Scientist: The target is membrane-bound hydrogenase subunit beta from Pyrococcus furiosus: SKAEMVANKIKERFPNAEVVVKTNKWGRERVWVRISREEYKELMKFIRELDPEAHYSIGIEQDWGDELGFLNHILLFYDEPPGVSLLIDVHAPKDNPVLPDTSDIFPISLQFEREGMEMVGLDFEGAPDKRRLFLPDDFPEGIYPLRTDEKGVPEEMVKNAGHPYLLRREKK

The starting minibinder is: SKFKFSPEAWRYIVVVMQMLRSLQDQLETAEDPEEVIRKYQIARGIIFEIMLGGLSDEEIRQKVKEIIEKAFADDPKREEFEKKLKEVSQ

Predicted structure:
Amino acid sequence: SKAEMVANKIKERFPNAEVVVKTNKWGRERVWVRISREEYKELMKFIRELDPEAHYSIGIEQDWGDELGFLNHILLFYDEPPGVSLLIDVHAPKDNPVLPDTSDIFPISLQFEREGMEMVGLDFEGAPDKRRLFLPDDFPEGIYPLRTDEKGVPEEMVKNAGHPYLLRREKK
Amino acid sequence: SKFKFSPEAWRYIVVVMQMLRSLQDQLETAEDPEEVIRKYQIARGIIFEIMLGGLSDEEIRQKVKEIIEKAFADDPKREEFEKKLKEVSQ
């Protein structure tokens, strides 16, 4: 299948990557790749070489407890449906939460990198734009809404259903 | 050009953030990660709509309620999210 062909090409080029073909409940195949942060950018370049028309769907930040993650969802060979759905999982340690920017390869990824920086505290080294995407400028630095550790939103703020630093009101 | 939050809008954003966090955990073991991704995109989209402004607090509440009832109908945490929405709406 196309998915097995993609998986085999990735395994051949990146022998240390974990590559698995998975099937969802509708019988559609997916390629899952776990890659080290050191090989992540070269993998993303390789994916673009495999399909110059690859479509970047979404990047999703994750808190794994000991590590932060970034899951990239990319669609390959979409001009001959069904294409291949590809999921690239990369982690960074929380005490050095640095990942390479890949927006020079997939420009759409930049907005999801920005989200990851503000929501879980990832740092995408080389990103041309590190401004917050969702959180207001006066939201406290060092508080990350999608973290599950001490850097997350304090429980008191969740119980009150309001965060004073997130409230911006125009005076009448 | 900055996004604005009302106190009510922030309460609904907290519920949506809890939904995103739950989906984050679900991705670890998902048999169908694309279903989880779809829910994530929907919930993320509601945060964007709230931050753009132009919705009343009741319109925001109804959108969050509808997403929980429809897109999250089969979600294992659906009842928890419904409860949280009711709590923050009072």

Colleague: All structures and outcomes here are computed predictions, untested by experiment.

Scientist: Binder Glu34 rests against target Arg30 and hydrogen-bonds to Ser85. Does the E34S variant bind more tightly than the starting sequence?

Colleague: No, less tightly, by prediction. Serine only grazes target Arg30 and Leu87, and the binder shifts. It is probably too short to reach Ser85.

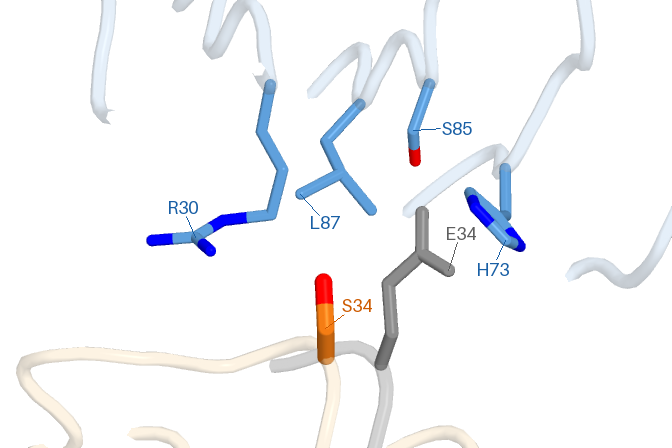
E34S, with the old side chain gray, the new one orange, and target Arg30, His73, Ser85 and Leu87 blue. These views use one predicted model apiece and draw its polar contacts as dashes; a bond that most other predictions lack is treated as absent in the text.

Scientist: Binder Lys2 touches target Asp137, while binder Arg44 bonds to target Gln111 and Glu115 and lies against Phe112 and Phe134. Is K2Y with R44K harmful or helpful?

Colleague: Harmful, in the model. Tyrosine finds target Asp138, Tyr165 and Arg169, but lysine keeps only the Glu115 salt bridge. Losing arginine's flat, hydrogen-bonding tip may be the cost, though neither swap is isolated.

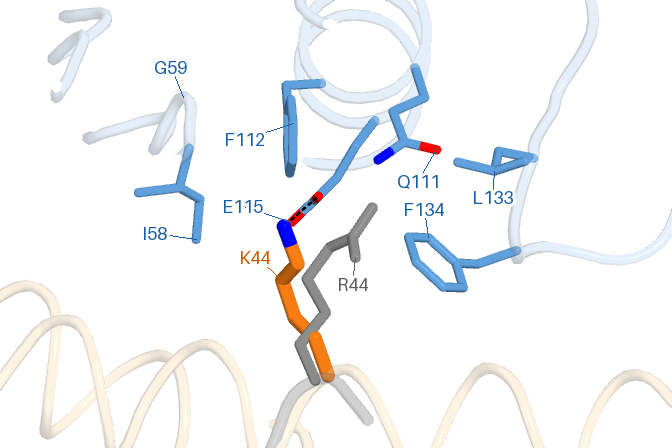
R44K near target Gln111, Phe112, Glu115 and Phe134.

Scientist: Binder Glu8 has no steady partner, and Glu28 touches target Trp64. Say we introduce E8K and E28K. Gain, loss or no real change?

Colleague: A predicted gain, making this the parent sequence. Binder Lys8 stays free, while Lys28 keeps target Trp64 and hydrogen-bonds to the Asp63 backbone. Positive charge plausibly suits that acidic stretch, but either swap could contribute.

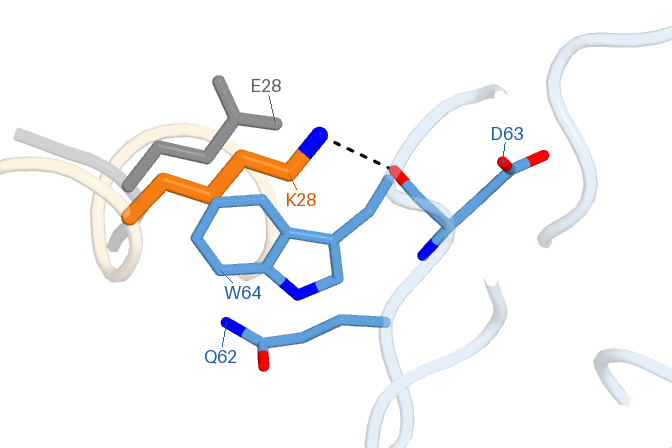
E28K beside target Gln62, Asp63 and Trp64.

Scientist: Binder Ile37 leans on target His73. What does I37S do?

Colleague: It weakens predicted binding. Serine scarcely reaches target Ile58, Ile60 and His73, probably leaving a gap over these strands.

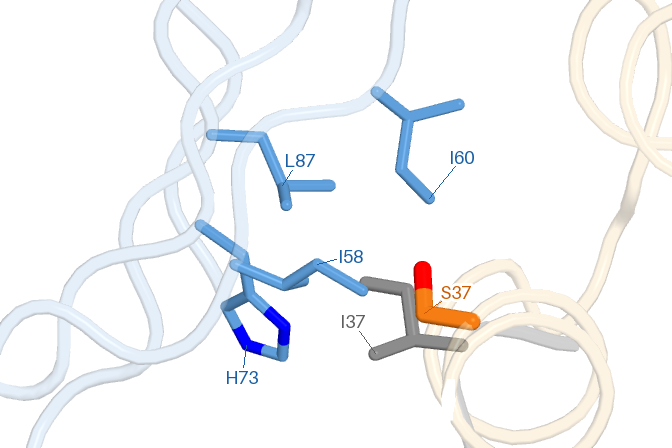
I37S facing target Ile58, Ile60, His73 and Leu87.

Scientist: Binder Trp10 meets target Pro136 and Phe139; binder Arg21 touches target Thr148 and bonds to the Pro145 backbone. Does W10V with R21M tighten binding?

Colleague: No, it is modelled as about equally tight, so the parent sequence stays. Valine finds target Pro164 and methionine finds Leu146; these nonpolar contacts may offset the losses.

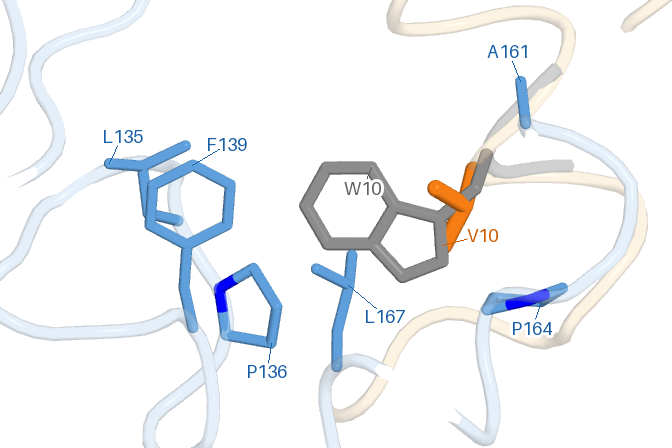
W10V with target Pro136, Phe139 and Pro164.

Scientist: Binder Leu27 sits on target Ile60 and Leu71, and binder Met51 on target Leu133 and Phe134. Do L27D and M51W together harm or help?

Colleague: They are predicted to harm, and the binder moves. Aspartate touches target Leu71 and hydrogen-bonds to His73, while tryptophan merely skims the Phe134 loop. Burying a charge, fitting a bulky ring, or both may be costly.

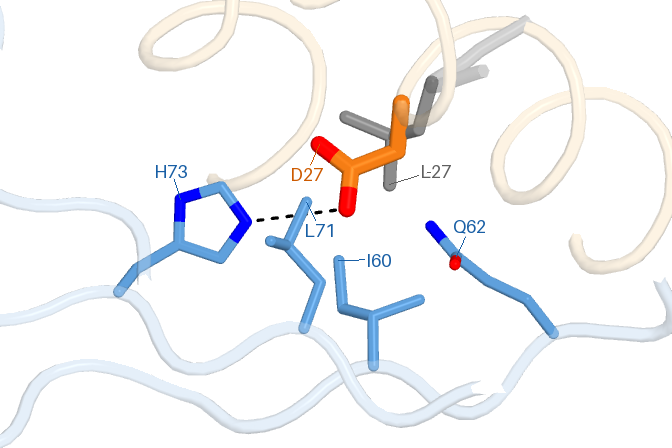
L27D among target Ile60, Gln62, Leu71 and His73.

Scientist: Binder Lys28 engages target Trp64 and the Asp63 backbone. Suppose we make K28W: gain, loss or little change?

Colleague: A computed loss. The ring spreads across target Trp32, Gln62, Trp64, Leu71 and Asp89, but the Asp63 bond goes, as does nearby helix packing on target Leu146. Its bulk may unseat its neighbours.

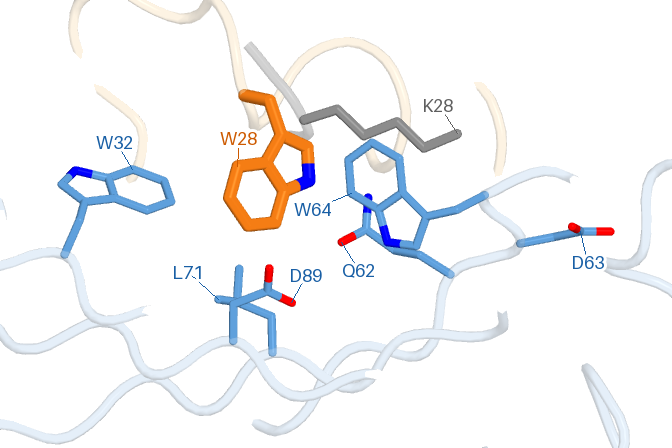
K28W with target Trp32, Gln62, Asp63, Trp64, Leu71 and Asp89.

Scientist: Binder Phe3 brushes target Asp138, and binder Ile37 contacts target His73. What do F3H and I37Q do?

Colleague: Nothing notable; predicted binding holds steady. Histidine grazes target Pro136, while glutamine covers Ile58 and Ile60 and hydrogen-bonds to His73. Set beside serine, this suggests position 37 tolerates polarity given enough reach.

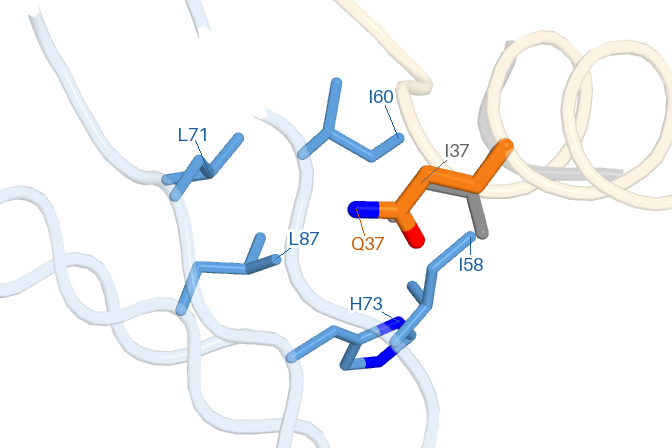
I37Q against target Ile58, Ile60 and His73.

Scientist: Binder Lys8, in the first helix, has no lasting target contact. Does the K8P variant bind more tightly than the parent sequence?

Colleague: No, the prediction is looser binding. Proline has no partner either, yet the binder shifts and its Lys28 loses the bond to target Asp63. Proline's rigid backbone may distort the start of the helix.

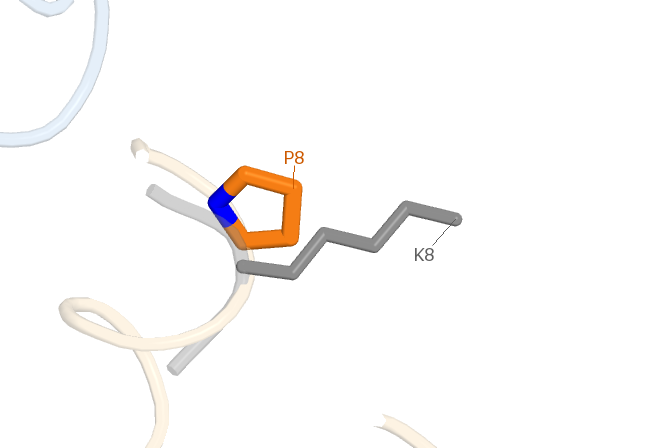
K8P, with the old binder laid onto the new pose.

Scientist: Binder Met17, further along that helix, touches target Met119 and Pro145. Is M17W harmful or helpful?

Colleague: Helpful by a large predicted margin, and it becomes the parent sequence. Tryptophan keeps those partners and adds target Leu135, Phe139, Leu146 and Val153. It appears to fill a hydrophobic pocket that methionine only partly occupies.

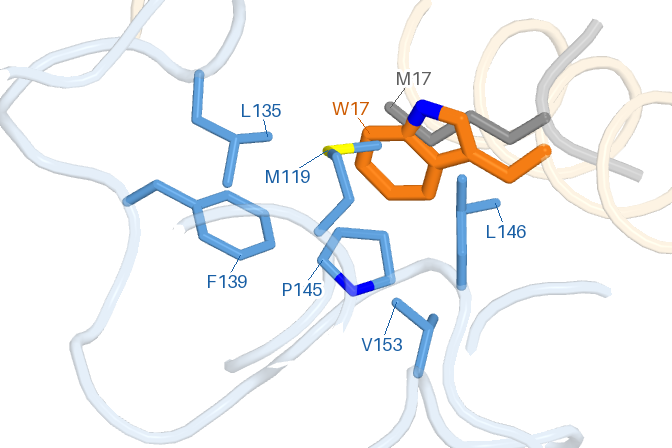
M17W among target Met119, Leu135, Phe139, Pro145, Leu146 and Val153.

Scientist: Binder Arg11 skims target Met157 through Asn160, and binder Lys28 still meets target Asp63 and Trp64. Say we add R11W and K28Y. Gain, loss or neither?

Colleague: No real change is expected. Tryptophan lies along target Val158, Lys159, Ala161 and Gly162; tyrosine trades the Asp63 bond for bonds to Gln62 and Asp89. A benefit at one site could mask a cost at the other.

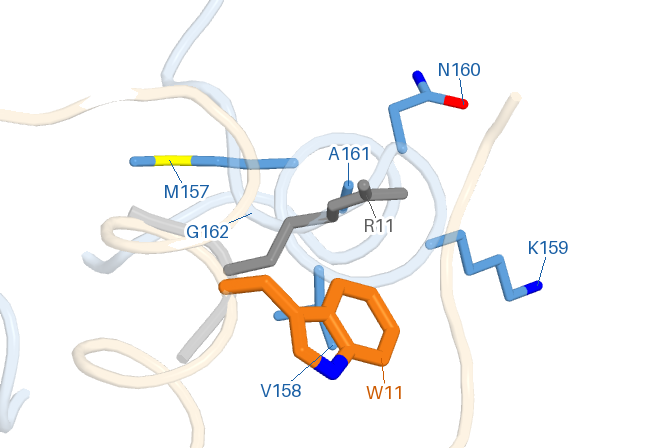
R11W beside target Met157 through Gly162.

Scientist: Binder Phe3 now rests on target His163 and Tyr165, while binder Pro7 grazes target Ala161 and Gly162. What do F3E and P7H do?

Colleague: They probably weaken binding, the model suggests. Glutamate only brushes target Pro136, and histidine Gly162. Lost aromatic packing might matter, but the contacts give no firm explanation.

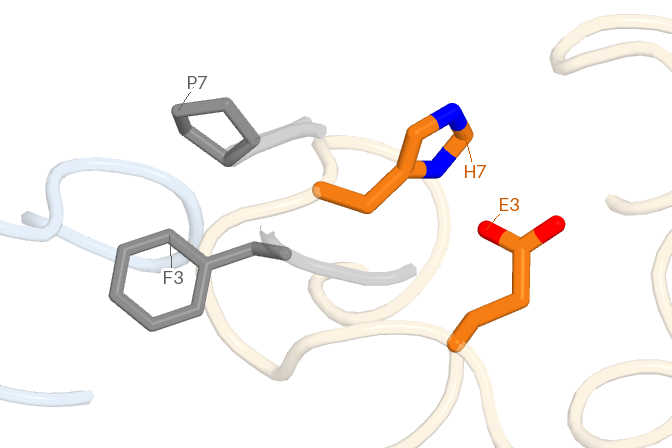
F3E and P7H, with the old binder laid onto the new pose.

Scientist: Binder Phe5 hardly reaches target His163. Does the F5N variant bind more tightly?

Colleague: No, about as tightly, by prediction. Asparagine has no steady partner, suggesting this loop position contributes little.

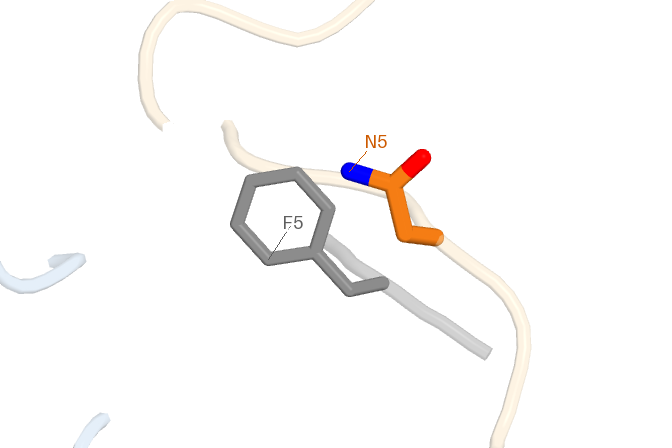
F5N on the binder.

Scientist: Binder Gln24 touches target Ile60 and hydrogen-bonds with Glu61 and Gln62; binder Lys28 holds target Asp63 and Trp64. Is Q24T with K28Y harmful or helpful?

Colleague: Probably harmful, as modelled. Tyrosine again bonds to target Gln62 and Asp89, but threonine keeps only Ile60. It seems too short to bond to the strand, though tyrosine may share the blame.

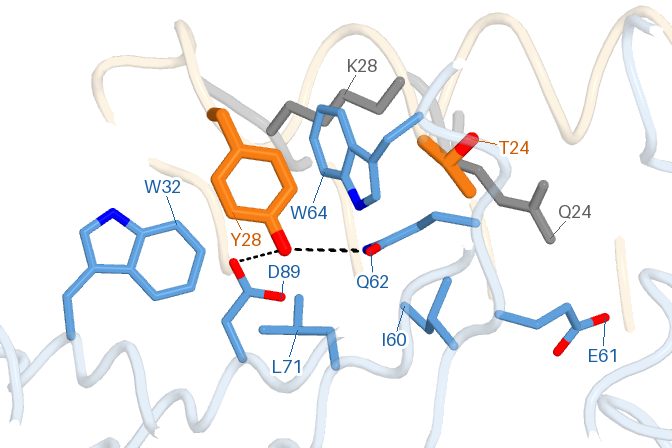
Q24T and K28Y with target Ile60, Glu61, Gln62, Trp64 and Asp89.

Scientist: Binder Val88, in the fourth helix, lightly touches target Val158. Would V88L bring a gain, a loss or no real change?

Colleague: No real change is predicted. Leucine makes the same glancing contact, presumably too peripheral to matter.

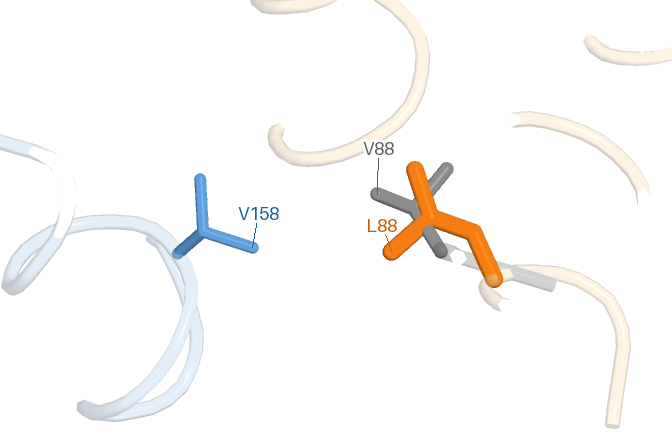
V88L near target Val158.

Scientist: Binder Trp17 occupies the target's Met119 pocket, and binder Ile47 grazes target Phe134. What do W17F and I47Y do?

Colleague: Computed binding holds steady, and the parent sequence stays. Phenylalanine keeps much of the pocket but loses target Phe139 and Val153, while tyrosine settles against Met119 and Phe134. The smaller ring may suffice, or tyrosine may compensate.

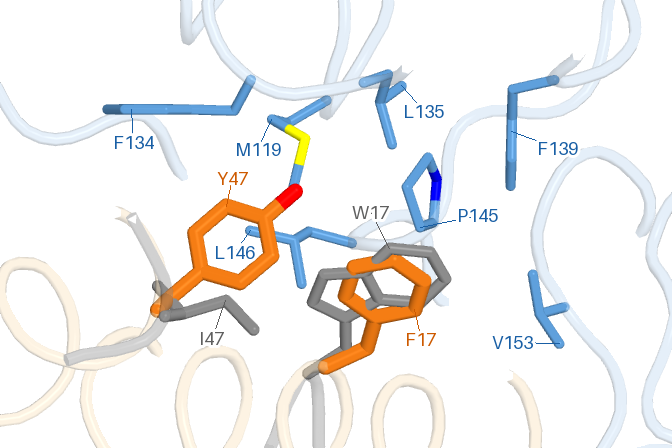
W17F and I47Y with target Met119, Phe134, Phe139, Pro145 and Val153.

Scientist: Binder Phe3 lies against target His163 and Tyr165, and binder Gln41 against target Ile58. Does F3Q with Q41K tighten binding?

Colleague: Yes, slightly, in the prediction, and both swaps are kept. Glutamine has no steady contact, while lysine retains target Ile58 and adds a hydrogen bond to Ser57. That bond may help, though the two effects cannot be separated.

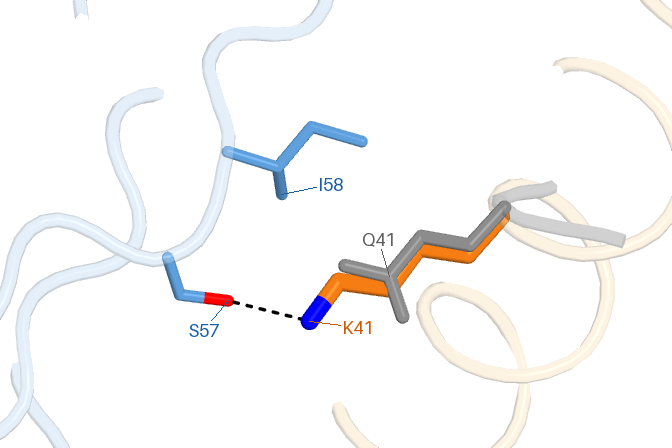
Q41K beside target Ser57 and Ile58.

Scientist: Which variant ranks best overall?

Colleague: The one carrying F3Q, E8K, M17W, E28K and Q41K, predicted to bind far better than the start: SKQKFSPKAWRYIVVVWQMLRSLQDQLKTAEDPEEVIRKYKIARGIIFEIMLGGLSDEEIRQKVKEIIEKAFADDPKREEFEKKLKEVSQ

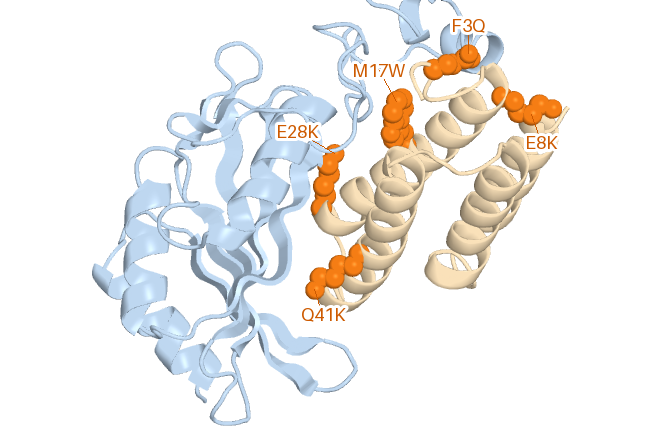
The final complex, with the target pale blue, the binder pale orange and the changed side chains as orange spheres.

Scientist: So what does this target want from a binder?

Colleague: Most clearly, the predictions favor a large aromatic at binder position 17, in the pocket around target Met119, Leu135 and Pro145. On the same helix, they favor Gln24 and Lys28 bonding to the target's Glu61 to Asp63 strand, and nonpolar Leu27 over target Ile60 and Leu71.

On the binder's second helix, they favor reach: Glu34 to target Ser85, isoleucine or glutamine at 37 to His73, arginine at 44 to Gln111 and Glu115, and perhaps lysine at 41 to Ser57. Hydrophobic binder residues 47, 48 and 51 cover target Phe134.

They disfavor serine at binder positions 34 and 37, proline at 8 and tryptophan at 28. Aspartate at 27, lysine at 44, tryptophan at 51 and possibly threonine at 24 also look worth avoiding, though that evidence comes only from paired swaps.